Nanobody mutations against a gammaproteobacterial DHH family phosphoesterase

The starting design was a 125-residue nanobody that sat against a patch of strands and loops on a DHH family phosphoesterase from Gammaproteobacteria, touching it mainly through CDR2 and CDR3. All structures and binding effects here were predicted by computation, and none was measured in a laboratory.

Target sequence: MANQYRDKAIIIATAKDNGNYLISLRAPKNKPFGAADICSQFATGGGREAAAGINDLPIRLLDTLIQKVCMSYT

Starting nanobody: DVQLVESGGGLVQPGGSLRLSCAASGRTSGIAATGWFRQAPGKAREFVVAIFSDGLTDDAVSLEGRFTISRDNAKNTVYLQINSLRPEDTAVYYCASVLEIDWSKYGSENGFDYWGQGTLVTVSS

Computed backbone of the complex, before any changes:
């Protein structure tokens, strides 16, 4: 069980009252870096090597975020 | 408001282990993250590890997995298990928490609003 998630990133998107999203990103265990580099490309984004996020992401940018995460970790 | 009290510091030998505790009181159900920082003599306070409200954790890669964070929700207490202690781990260890994570500040001391007074860990032969 745990081994099948070692190479997968985790994105958690939580809807906010203003219609935007709170994003949490966790880098894969086998590549535990780069998360902040992705999230800091967005307004209100930042974090650390393996744990990062975006406080206020417009829905129109969600596909862009997913693309960047996939390009970095798959 | 959140109040944090650390305990468990002391004198230990290299290669030993120590568990630090961070007891929280006040608005503890609203905590989004609790972390540990440390400050060695003459150095800046540095991030060690954090646990989020969803149970996920983040630890500094440079610490090579020797530092494990856990939480007991029934006791409103977060623990830091430190294994394979080295002289360079000597520092004051601080527990910190925040009610809403600002990702642009996460990982620095400015990303956390509530702080304990610290507990000293000394590693010497």
């Amino acid at each position: 069980m745990a081994n099948q998630y070692r190479d997968k990133a985790i994105i958690i998107a939580t809807a906010k009252d203003n219609g935007n999203y709170l994003i949490s990103l966790r880098a894969p265990k086998n590549k535990p870096f780069g998360a902040a580099d992705i999230c800091s490309q967005f307004a209100t984004g930042g974090g650390r090597e393996a744990a990062a996020g975006i406080n206020d992401l417009p829905i129109r940018l969600l596909d862009t975020l997913i693309q960047k995460v996939c390009m970095s970790y798959t | 408001d959140v109040q944090l009290v650390e305990s468990g510091g002391g004198l230990v030998q290299p290669g030993g282990s120590l568990r630090l505790s961070c007891a929280a009181s006040g608005r503890t159900s609203g905590i989004a993250a609790t972390g540990w920082f440390r400050q060695a003599p003459g150095k800046a306070r540095e991030f060690v590890v954090a646990i989020f409200s969803d149970g996920l954790t983040d630890d500094a890669v440079s610490l090579e997995g020797r530092f494990t964070i856990s939480r007991d929700n029934a006791k409103n207490t977060v623990y830091l298990q430190i294994n394979s202690l080295r002289p360079e781990d000597t520092a004051v260890y601080y527990c910190a928490s925040v009610l809403e994570i600002d990702w642009s500040k996460y990982g620095s001391e400015n990303g956390f609003d509530y702080w304990g007074q610290g507990t000293l860990v000394t590693v010497s032969s």

Residues are numbered sequentially along each chain, not by an antibody scheme. In CDR2, F52 and L56 rested against target R26, D58 formed a salt bridge with target R48, and both F52 and D58 touched target A51. Framework F47 also leaned on target R48. In CDR3, W103 lay across target G46, A52, G53 and I54 and shared a backbone hydrogen bond with target G47, while Y106 covered target G47 and R48. The backbones of binder I101 and W103 hydrogen-bonded to target N55.

Each round made one mutation in the parent, meaning the best design up to that point, and was compared with it.

Round 1. Y106L, in CDR3, was far inferior to the parent by the score. The leucine still touched target R48 and added a backbone hydrogen bond to it, but no longer covered target G47. Binder D58 lost its salt bridge to target R48, and a new one between binder D54 and target R26 did not compensate. A flat ring probably suited the exposed glycine better than a branched side chain. The tyrosine stayed.

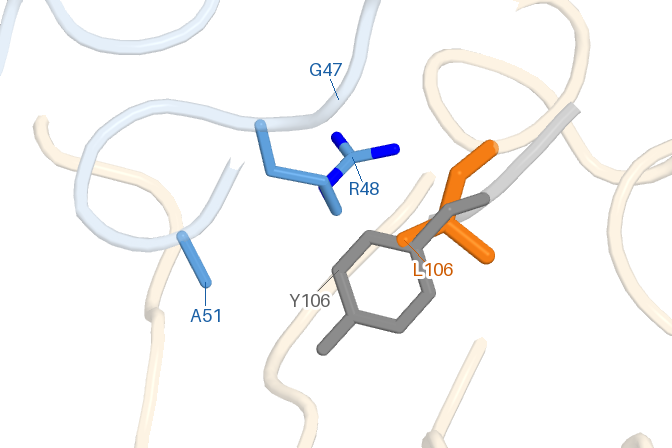
Y106L beside target G47, R48 and A51, with the old side chain in gray, the new one in orange and target residues in blue. Each close-up shows one of several predicted models, with close polar atoms joined by dashes; some don't hold up in repeat predictions, and the text doesn't count them.

Round 2. The CDR3 mutation I101K was inferior by the score and was dropped. The backbone hydrogen bond from this position to target N55 disappeared, and the lysine only grazed target L22 and N55. Nearby, binder D102 gained a hydrogen bond to target N55, and W103 reached target I23 and S24. With gains as well as a loss, the contacts did not clearly explain the decline.

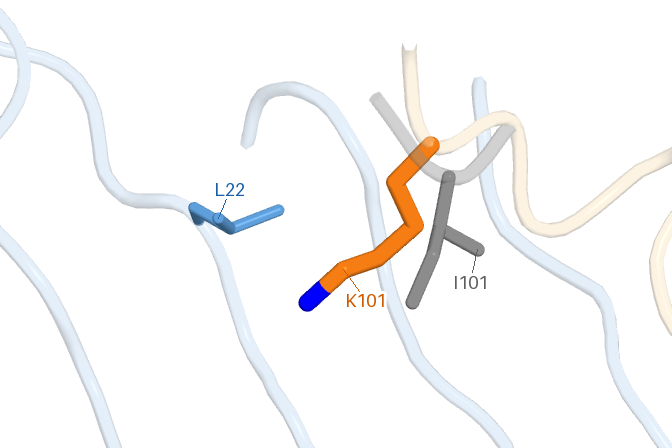
I101K shown with target L22.

Round 3. F52L in CDR2 gave a design far inferior by the score. The phenylalanine had lain against target R26 and A51, whereas the leucine scarcely reached R26 and left A51. An aromatic face can stack on an arginine, and the result suggested that hydrophobicity alone was not enough here. The parent was unchanged.

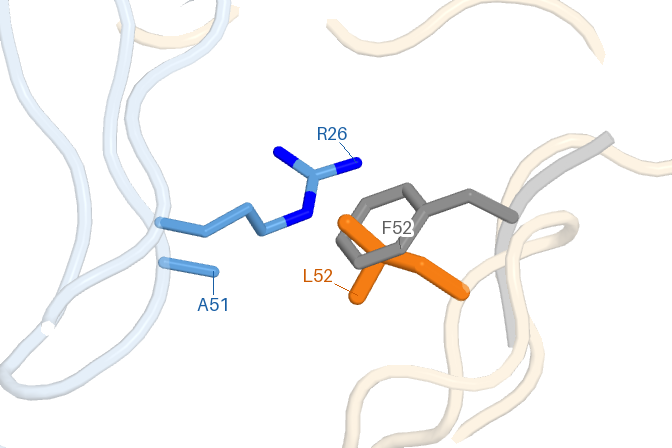
F52L with target R26 and A51.

Round 4. By the score, D58L in CDR2 was far inferior, and it was discarded. The aspartate had paired with target R48 and touched target A51. The variant could not be placed on the target with confidence, so its contacts were unknown. Leucine has no charge to offer an arginine, which made loss of the salt bridge a likely cause.

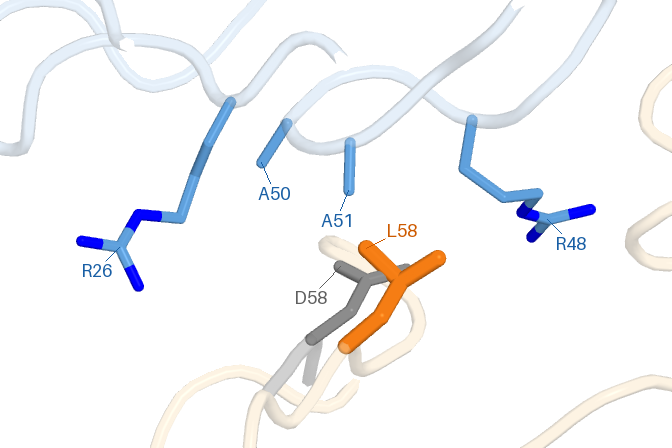
D58L with target R26, R48, A50 and A51.

Round 5. D58E, at the same position, was inferior by the score. The glutamate preserved the salt bridge to target R48 and lay against target R48, A50 and A51, while binder L56 picked up target I10. No lost contact accounted for the result, although the longer, more flexible acid may have fitted the space less well. The aspartate was retained.

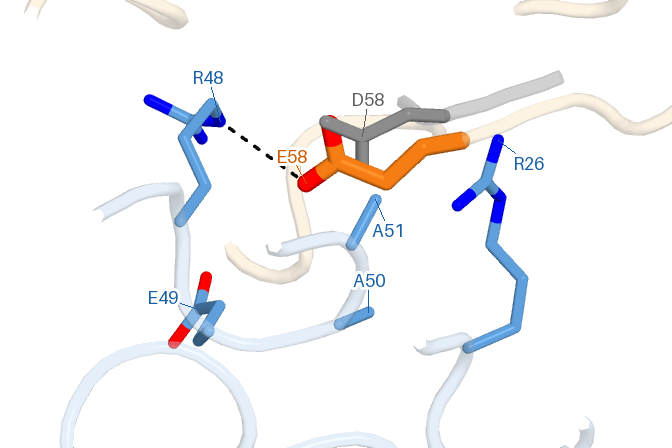
D58E among target R26, R48, E49, A50 and A51.

Round 6. S104T in CDR3 was superior by the score and became the new parent. The serine had only brushed target G45, G46 and N55, but the threonine settled against target loop residue T44, plausibly through its added methyl group. The hydrogen bond to target N55 passed from the backbone of binder I101 to D102. Binder W103 left target G46 and hydrogen-bonded to the backbone of target I23, and binder L56 met target I10. Similar shifts had appeared in rounds 2 and 5 without benefit, so the T44 contact was the likelier source of the gain.

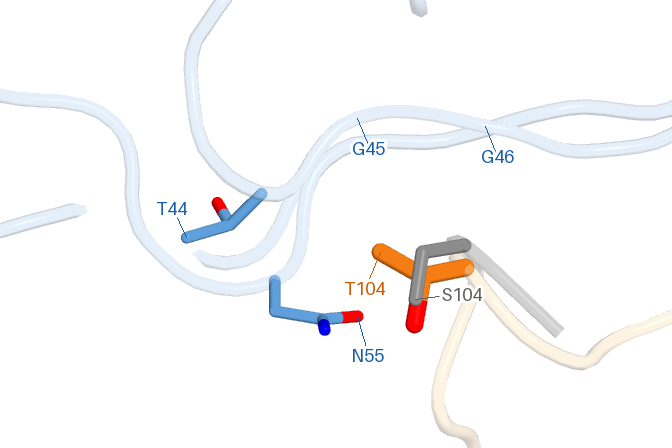
S104T with target T44, G45, G46 and N55.

Round 7. The CDR1 mutation G30S was level with the parent by the score. Neither glycine nor serine made a lasting contact with the target, so the added hydroxyl apparently had nothing to act on. It was not carried forward.

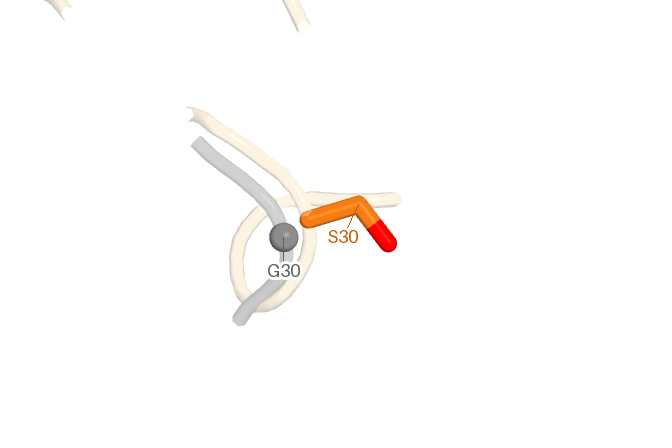
G30S, with no target residue near enough to draw.

Round 8. With T57W in CDR2, the design was neither superior nor inferior by the score. The threonine had been at the very edge of target R26, and the tryptophan found no stable partner. So large a change with so little effect suggested a side chain pointing away from the interface. The threonine remained.

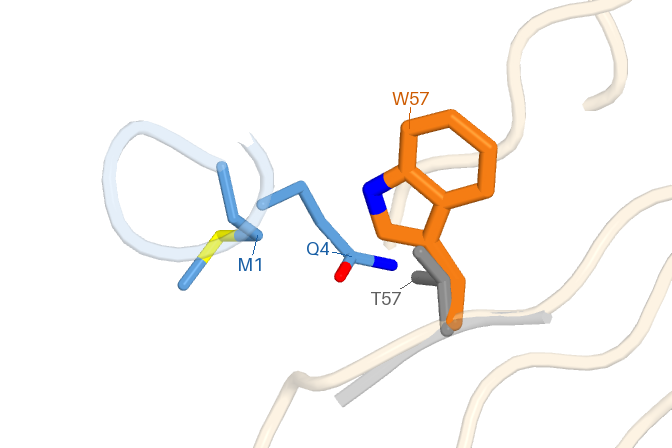
T57W with target M1 and Q4.

Round 9. L56D, also in CDR2, was superior by the score and was carried forward alongside S104T. The leucine had rested on target I10 and R26. The aspartate instead formed salt bridges with target R6, R26 and K29, so an acid appeared to suit this basic cluster better than a hydrocarbon did. Around it, binder D54 paired with target R26, the backbone of binder T57 hydrogen-bonded to target K29, and binder F52 firmed up its contact with target A51.

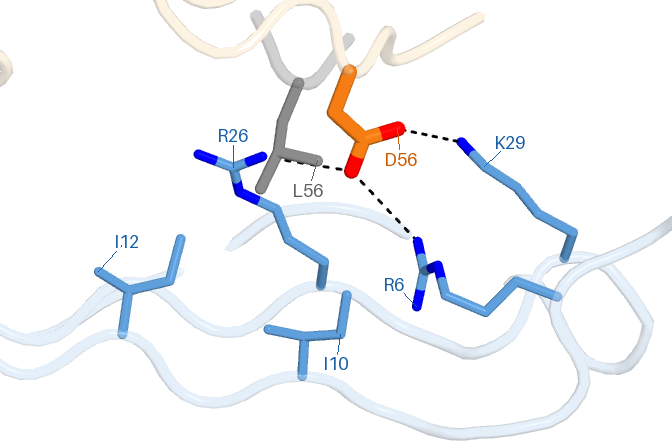
L56D among target R6, I10, I12, R26 and K29.

Round 10. The score placed F52Q far below the parent, an inferior variant that was set aside. Where the ring had spanned target R26 and A51, the glutamine kept only a faint touch on A51. Binder D56 also lost target R6, T57 lost target K29, and framework V61 lost a contact that the parent made with target E49. The ring seemed to support the seating of its neighbors as well as making contacts of its own.

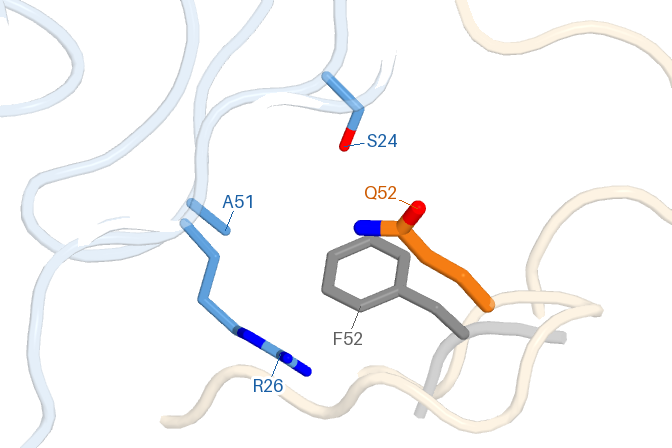
F52Q with target S24, R26 and A51.

Round 11. G107P in CDR3 proved inferior by the score. The proline pressed on target R48, which the glycine had hardly reached, and binder D58 and D59 also gained contacts with that arginine. However, binder Y106 came off target G47, and V61 off target E49. Proline restricts the backbone and may have pulled the adjacent tyrosine out of place. The glycine was kept.

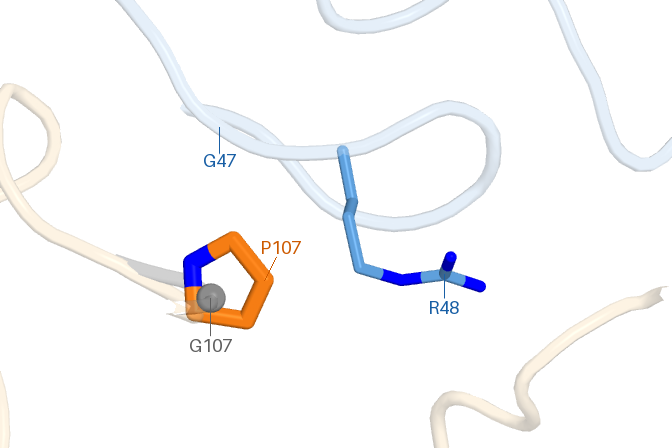
G107P next to target G47 and R48.

Round 12. F52D was far inferior by the score and was not adopted. The aspartate formed a salt bridge with target R26 but gave up the ring's packing on R26 and A51. Binder D54 lost its own bridge to target R26, D56 lost target R6, and V61 lost target E49. New hydrogen bonds from binder Y106 to target R48 did not make up the difference. The added acid may simply have competed with its neighbors, and like leucine and glutamine it lacked a broad aromatic face.

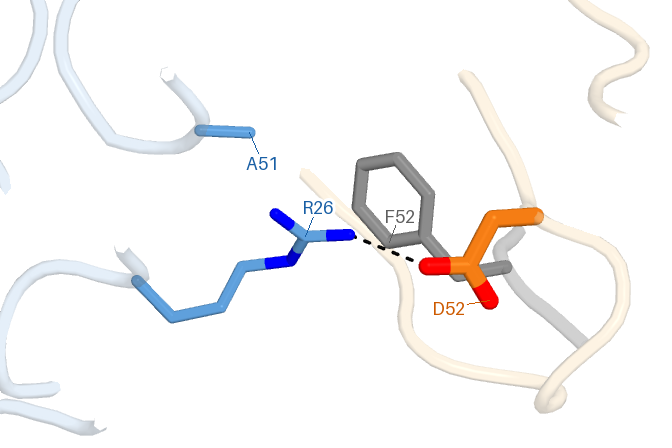
F52D with target R26 and A51.

Round 13. T104L in CDR3 came out about even with the parent by the score. The leucine lay against target T44 as the threonine had, although binder Y106 slipped off target G47. Read with round 6, this suggested that the position needed enough nonpolar bulk to reach T44 and did not depend on a hydroxyl. The parent kept its threonine.

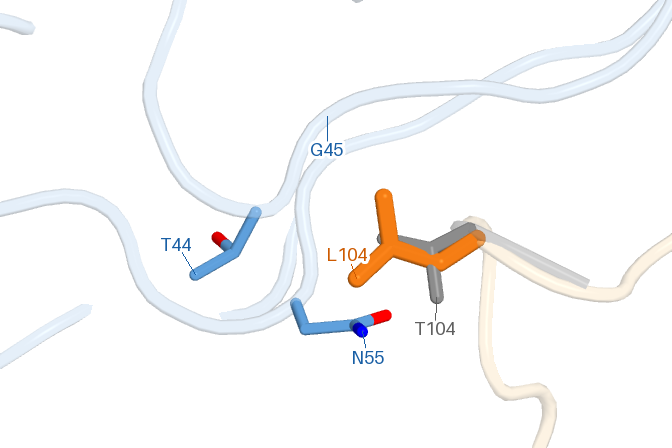
T104L with target T44, G45 and N55.

Round 14. The CDR3 mutation W103L was far inferior by the score, and the parent stood. The tryptophan had spread over target S24, A51, A52, G53 and I54, with its side chain hydrogen-bonded to the backbone of target I23 and its own backbone bonded to target G47 and N55. No reliable placement was found for the variant. Small strand residues leave room for a wide ring, and leucine could probably neither fill that room nor replace the indole's hydrogen bond.

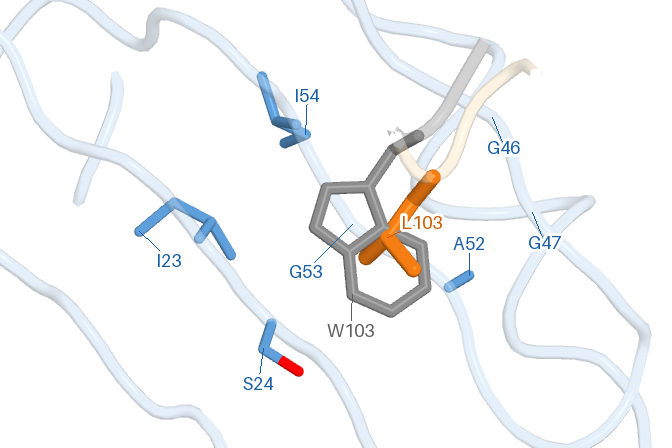
W103L, laid onto the parent's pose, with target I23, S24, G46, G47, A52, G53 and I54.

Round 15. D56N in CDR2 was inferior by the score, so the aspartate stayed. The asparagine rested on target R26 but could not form the salt bridges to target R6, R26 and K29. Binder D54 also let go of target R26, and T57 of target K29. Because the two side chains are nearly the same shape, this pointed to negative charge as the reason for the gain in round 9.

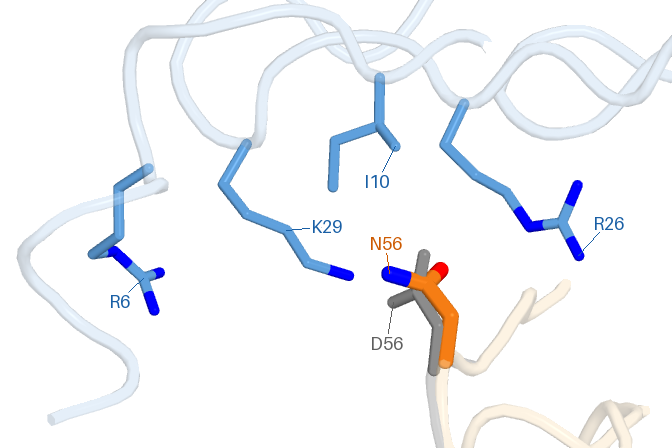
D56N among target R6, I10, R26 and K29.

Round 16. Y106L, now made in the parent carrying S104T and L56D, was far inferior by the score and was rejected. The leucine only skimmed target G47 and R48, both of which the tyrosine had covered. Binder W103 regained target G46, while T57 lost its hydrogen bond to target K29. As in round 1, leucine seemed unable to match the ring's reach across this surface.

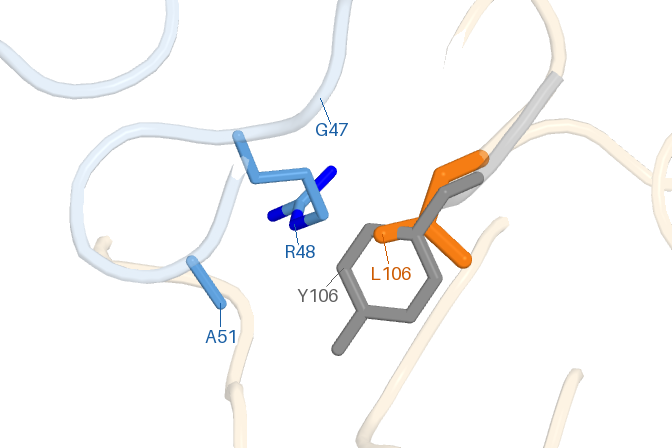
Y106L in the later parent, with target G47, R48 and A51.

Round 17. D59G in CDR2 left the score essentially unchanged and was not kept. Aspartate and glycine alike made only marginal contact with target R48. Unlike its neighbor D58, this acid had no salt bridge to lose, which probably explained why it was dispensable.

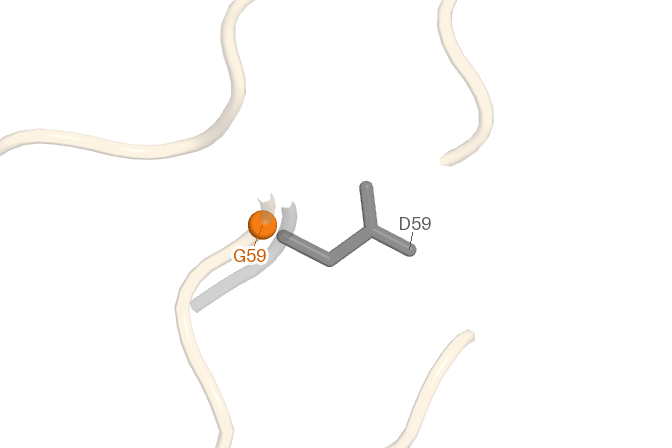
D59G, with no target residue close enough to be shown.

The best design overall was the one from round 9, carrying S104T and L56D. It was far superior to the starting design by the score, and its interface was predicted with confidence.

Final nanobody: DVQLVESGGGLVQPGGSLRLSCAASGRTSGIAATGWFRQAPGKAREFVVAIFSDGDTDDAVSLEGRFTISRDNAKNTVYLQINSLRPEDTAVYYCASVLEIDWTKYGSENGFDYWGQGTLVTVSS

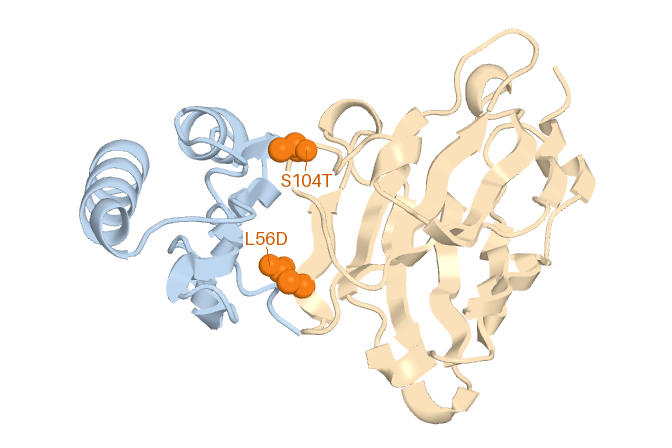
The whole final complex, with the target in pale blue, the binder in pale orange and the side chains that differ from the start as orange spheres.

For this target, the predictions favored aromatic rings over small or flat surfaces, together with acids aimed at particular basic residues. Binder W103 covered the target strand from A51 to I54 and hydrogen-bonded to the backbone of target I23. Binder F52 spanned target R26 and A51, and Y106 covered target G47 and R48. Of the acids, binder position 56 did best as an aspartate facing target R6, R26 and K29, and position 58 as an aspartate paired with target R48. Position 104 favored a side chain able to pack on target T44, with threonine and leucine about equal. Binder F47, D54, V61 and D102 also touched the target but were never mutated, so their importance was untested.

The changes to avoid, according to the predictions, were leucine in place of F52, W103 or Y106, glutamine or aspartate at binder position 52, removal of the charge at 56 or 58, a longer acid at 58, lysine at 101 and proline at 107. The mutations tried at binder positions 30, 57 and 59, whose side chains had little or no contact with the target, made no appreciable difference to predicted binding.